The target is Gp323, a protein represented here by a short chain that may be just one of its domains. Its binding site brings together a helix near the start of the chain, the loop that follows, and a helical stretch and tail at the far end, with a strand and further loops alongside.

Target sequence: MKQIDECLDRFFSGMPPLKHKWQARWHKDYSHIMILFHYQHVVLVYDTNEKKIQYEWWEVPTDKRGLDAAKEYLKRNNL

Starting nanobody: EVQLVESGGGVVQPGGSLRLSCVASRIAVGSTVMAWYRQTPGNQRDWLATIFISGRTLYADSVKGRFTVSRDNAKNTVYLQMNSLRPEDTALYYCRDVLNQYWGQGTLVTVSS

Numbering runs sequentially along each chain, without an antibody scheme. Every structure and verdict here comes from computation, and none from a laboratory measurement.

At the outset, the nanobody's CDR2 loop lies across target Asp9, Phe12, Ser13 and Asn77 to Leu79. CDR3 reaches target Phe12, Leu79 and Ser31, while framework residues Tyr37 and Trp47 meet target Ser13. Each mutant carries substitutions in the nanobody and is compared with the incumbent, the best design so far.

What happens with V33I, F52L and L58S together?

Prediction: This mutant is computed to be strongly unfavorable, with no reliable binding pose. In the incumbent, Phe52 rests against target Phe12, Asn77 and Leu79, Leu58 lies against target Asp9, and Val33 in CDR1 only grazes the site. Shrinking two contacting side chains may remove too much surface, but the substitutions cannot be judged separately.

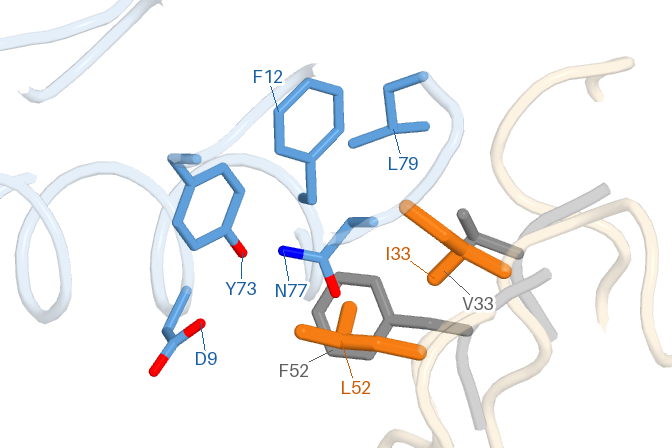
F52L and V33I near target Phe12, Asn77 and Leu79, with old side chains gray, new ones orange and target residues blue. In every panel, a dashed line is a polar contact in that particular model; only those that persist from model to model count as bonds in the text.

How does CDR2 respond to F52S, S54T and L58K?

Prediction: The trio is computed to be very unfavorable, and again no dependable pose emerges. Lysine might seem a natural partner for target Asp9, but it arrives along with the loss of the Phe52 ring and a change to Ser54, which touches target Asn77.

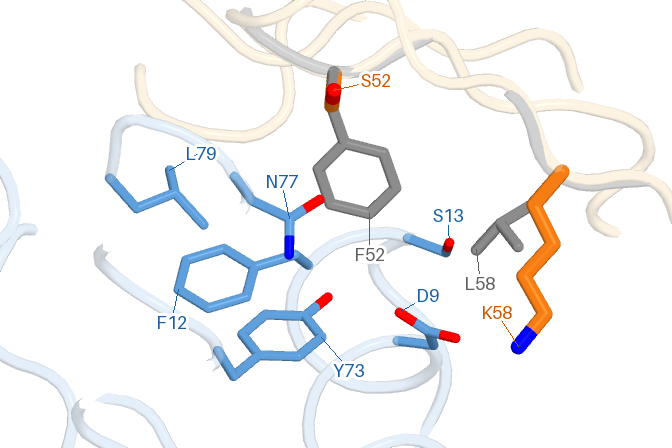
F52S and L58K laid onto the earlier pose, near target Asp9, Phe12 and Asn77.

What about S54T with V98I and L99P in CDR3?

Prediction: The outcome is computed to be unfavorable. Thr54 adds target Asn78 to its contact with Asn77, and Ile98 stays against target Phe12. Pro99, however, gives up leucine's hold on target Phe12 and Leu79 and merely skims other residues. That lost hydrophobic contact is the likeliest cost.

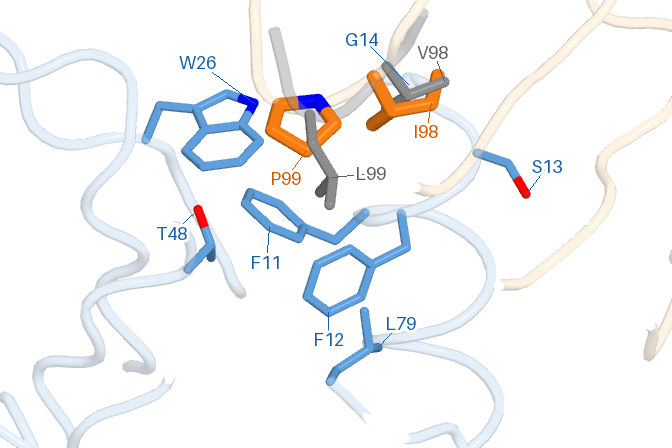
V98I and L99P near target Phe12, Trp26 and Leu79.

What does F52L do alone?

Prediction: By itself it is computed to be strongly unfavorable, leaving the nanobody without a credible placement. Leucine is hydrophobic too, but its branched shape apparently cannot replace the flat ring against target Phe12, Asn77 and Leu79. This substitution could suffice to explain the first mutant's result.

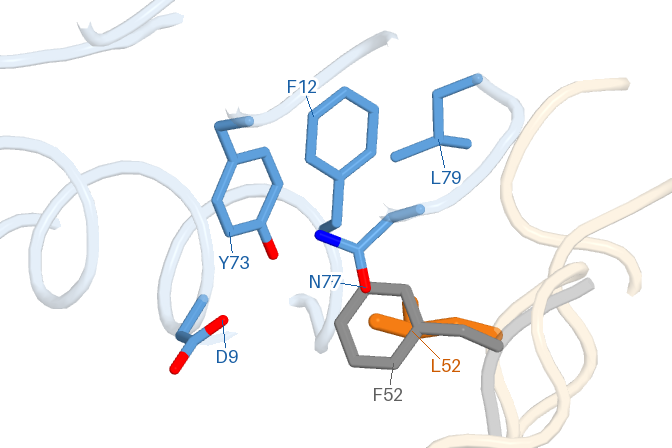
F52L near target Phe12, Asn77 and Leu79.

How do the two tyrosines of F52Y and R56Y fare?

Prediction: Together they are computed to be highly unfavorable, and the pose becomes uncertain. Tyr52 keeps the ring but adds a hydroxyl. Tyr56 removes the arginine that forms a salt bridge with target Asp9 and a hydrogen bond with target Asn77. Either change could be responsible.

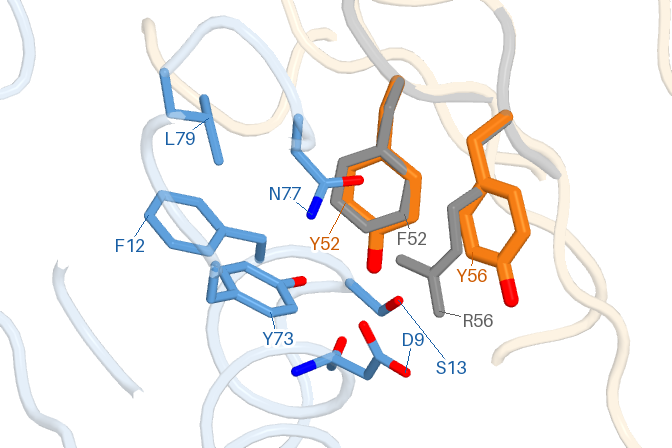
F52Y and R56Y laid onto the earlier pose, near target Asp9, Phe12 and Asn77.

And F52K alone?

Prediction: It is computed to be favorable, and becomes the incumbent. Lys52 abandons the ring's contacts and only brushes target Ser13, while the whole pose shifts. Val33 now meets target Ser13, Trp47 moves from Ser13 to Gly14, and the backbone hydrogen bond from Tyr37 moves likewise. Thr50 loses its bond to target Ser13. The gain seems to come from this new seating, since lysine's own contacts do not explain it.

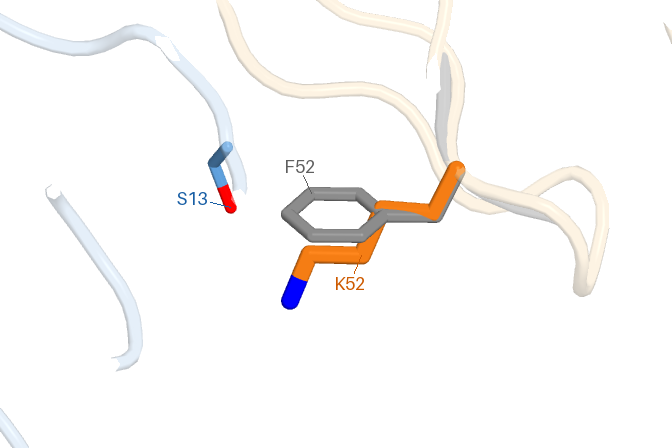
F52K near target Ser13, with the old binder laid onto the new pose.

What follows from V33A, L58I and N100H?

Prediction: This combination is computed to be unfavorable. Ile58 settles against target Met15, and position 100 remains at the fringe of the interface. The smaller Ala33 loses valine's contact with target Ser13, which may outweigh the gain at 58.

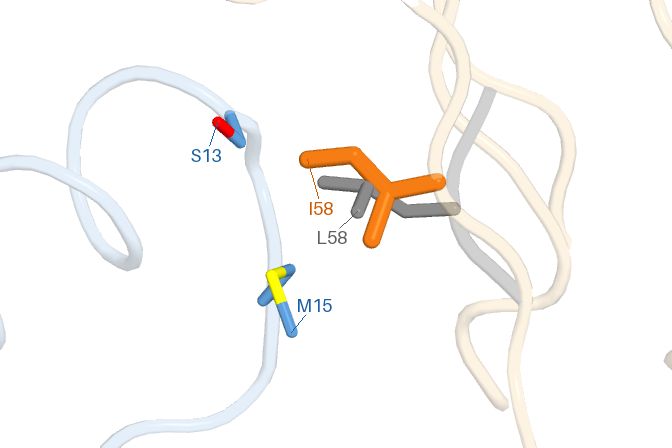
L58I near target Ser13 and Met15.

Where do K52R, R96E and N100T lead?

Prediction: The change is computed to be sharply unfavorable, with no trustworthy pose. All three original residues touch the target only lightly, so lost contacts offer little explanation. Reversing the charge at 96, near target Gly14 and Trp26, might disturb CDR3, but that is conjecture.

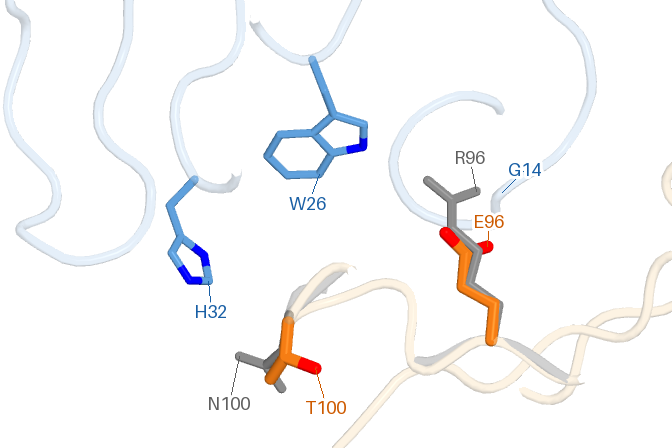
R96E and N100T laid onto the earlier pose, near target Gly14, Trp26 and His32.

What comes of V33N, K52F and V98I?

Prediction: The set is computed to be favorable and is carried forward as the incumbent. The amide of Asn33 hydrogen-bonds to the backbone of target Phe12, where valine could offer only nonpolar contact with Ser13. The restored Phe52 lies against target Phe12, Ser13 and Asn77, and Ile98 covers Phe12 and Ser13 while releasing Gly14. Trp47 also gains a bond to the target's Ser13 backbone. Pairing a polar anchor with hydrophobic cover plausibly suits this helix end, though no single substitution can claim the credit.

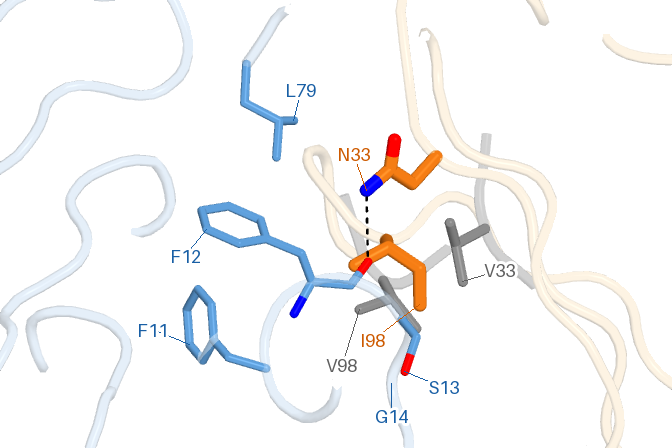
V98I and V33N near target Phe12, Ser13 and Gly14.

What is the effect of T50A with S54T?

Prediction: The pair is computed to be favorable, giving a new incumbent. Ala50 stays against target Ser13 but forfeits threonine's hydrogen bond to its backbone. Thr54, a methyl group larger than serine, reaches target Asn78 as well as Asn77, and Ile53 also gains contact with Asn78. A closer fit along the target's tail may more than repay the lost bond.

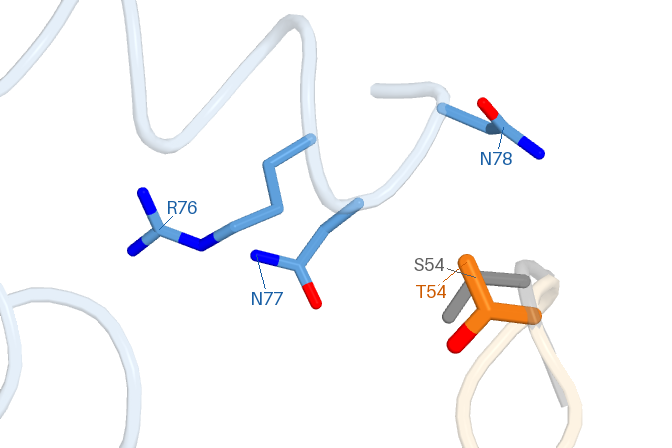
S54T near target Arg76, Asn77 and Asn78.

Does R56K make a difference?

Prediction: It is computed to be essentially neutral, so the incumbent stays. Lys56 keeps the salt bridge with target Asp9 and the hydrogen bond to Asn77, losing only arginine's bond to target Tyr73. That bond therefore looks dispensable when the charge is preserved.

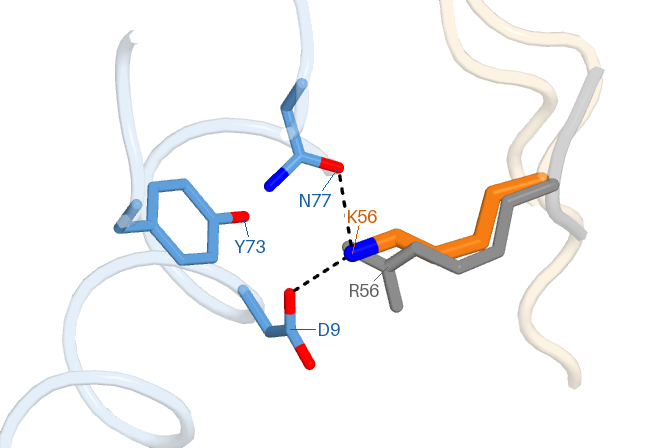
R56K near target Asp9, Tyr73 and Asn77.

How does the interface take I53Q, R56Y and L58N?

Prediction: This mutant is computed to be markedly unfavorable. Gln53 hydrogen-bonds to the backbone of target Asn78, but Thr54 loses touch with that residue. Tyr56 trades the salt bridge to target Asp9 for a hydrogen bond and drops the bonds to Tyr73 and Asn77, while Asn58 leaves Asp9. The weakened hold around this acidic residue is a likely cause.

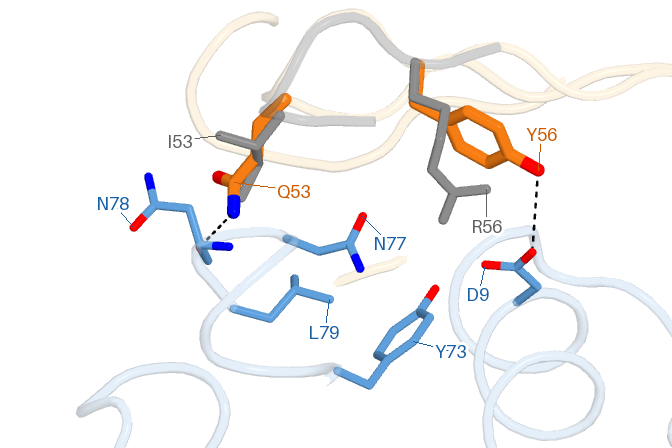
I53Q and R56Y near target Asp9, Tyr73, Asn77 and Asn78.

What about a larger side chain, with I53F?

Prediction: The substitution is computed to be unfavorable. Phe53 reaches target Leu79 in addition to Asn78, but its neighbors pay: Phe52 loses target Asn77, and Thr54 loses both Asn77 and Asn78. The bulky ring probably props CDR2 away from the target.

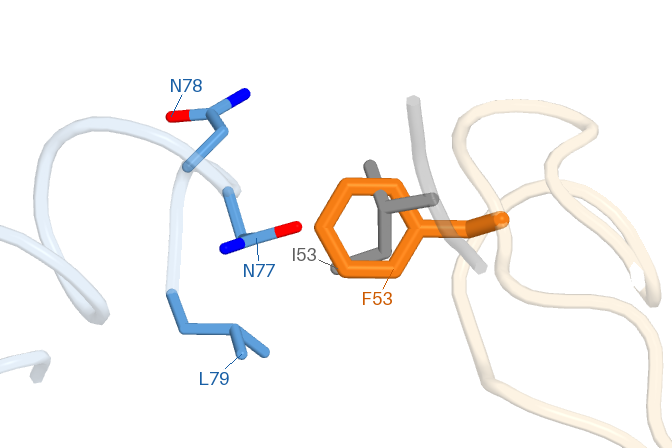
I53F near target Asn77, Asn78 and Leu79.

What results from A28I, A50T and F52S?

Prediction: These are computed to be strongly unfavorable. Position 28 in CDR1 makes no lasting contact either way. Thr50 regains its backbone bond to target Ser13, but Ser52 keeps none of the ring's contacts. Trp47, Thr54 and Arg56 also lose contacts, with target Ser13, Asn78 and Tyr73 respectively. In this pose, the ring may help seat its neighbors.

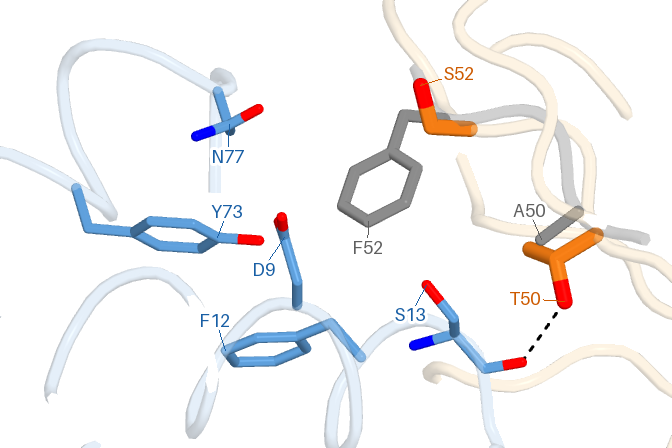
F52S and A50T near target Phe12, Ser13 and Asn77.

How does T54I combine with R56K?

Prediction: The pair is computed to be about neutral, and the incumbent is retained. Ile54 touches target Asn77 but not Asn78, while Lys56 again holds Asp9 and Asn77 without Tyr73. Position 54 apparently needs no hydroxyl, and its Asn78 contact can go at little cost.

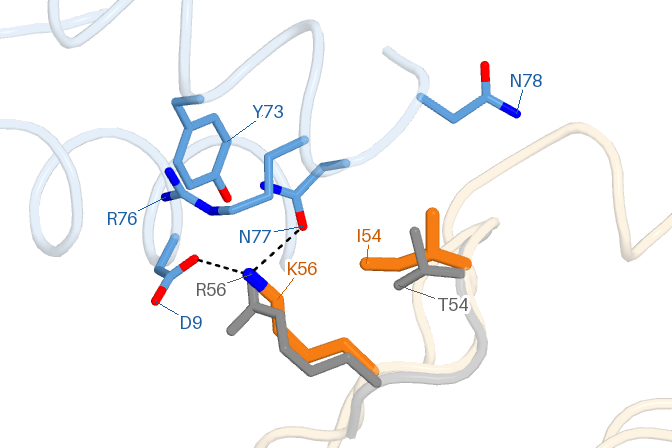
R56K and T54I near target Asp9, Asn77 and Asn78.

What do I98L and L99E do to CDR3?

Prediction: Their effect is computed to be very unfavorable. Leu98 keeps target Ser13 but loses Phe12, and Glu99 leaves Phe12 and Leu79 for faint contact with Thr48 and Asn49. Gln101 loses target Trp26 and Ser31, and Ile53 loses Asn78, although Trp47 gains Pro16. A carboxylate is a poor match for a hydrophobic patch, and the loop probably loosens as its cover of Phe12 goes.

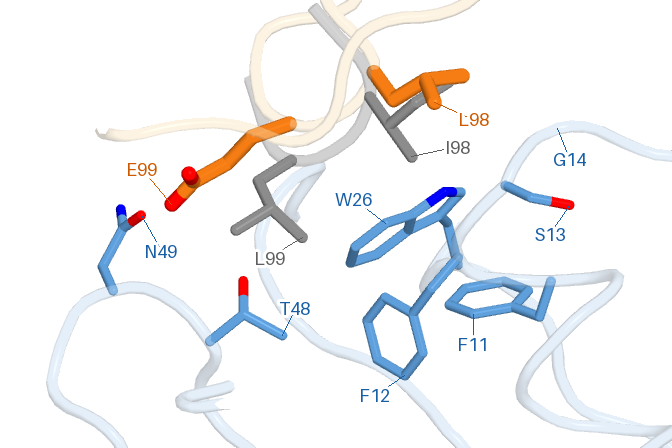
I98L and L99E near target Phe12, Ser13, Thr48 and Asn49.

The best design overall is the incumbent established by T50A and S54T. It differs from the start by V33N, T50A, S54T and V98I, is computed to be far more favorable, and has a confidently predicted interface.

Final nanobody: EVQLVESGGGVVQPGGSLRLSCVASRIAVGSTNMAWYRQTPGNQRDWLAAIFITGRTLYADSVKGRFTVSRDNAKNTVYLQMNSLRPEDTALYYCRDILNQYWGQGTLVTVSS

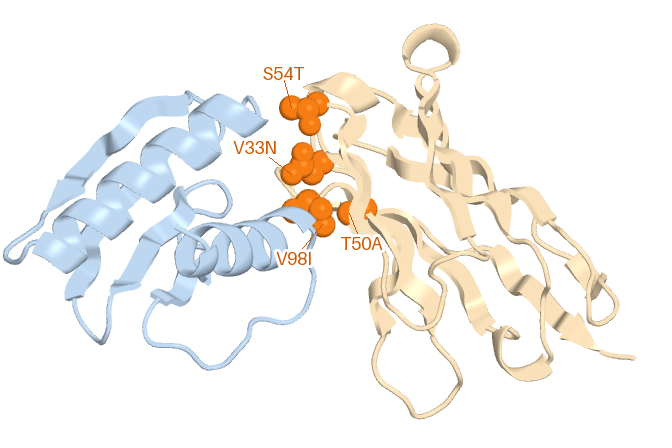
The whole final complex, with the target pale blue, the binder pale orange and side chains that differ from the start as orange spheres.

The predictions favor a binder that surrounds target Phe12 with hydrophobic side chains: Phe52, Ile98 and Leu99, the last also reaching target Leu79. Lysine at 52 is an alternative seen only with a shifted pose. They also favor hydrogen bonds to the target backbone at Phe12, Ser13, Gly14 and Ser31, supplied by Asn33, Trp47, Tyr37 and Gln101 respectively, while a small alanine suffices at 50.

Toward target Asp9, the preference is for a positive charge at 56, either arginine or lysine, with Leu58 alongside. Target Asn77 and Asn78 suit moderate, branched side chains at 53 and 54. The clearest substitutions to avoid are leucine at 52 and phenylalanine at 53, each unfavorable alone. Serine at 52, tyrosine at 56, and proline or glutamate at 99 also look risky, though they appear only in combinations.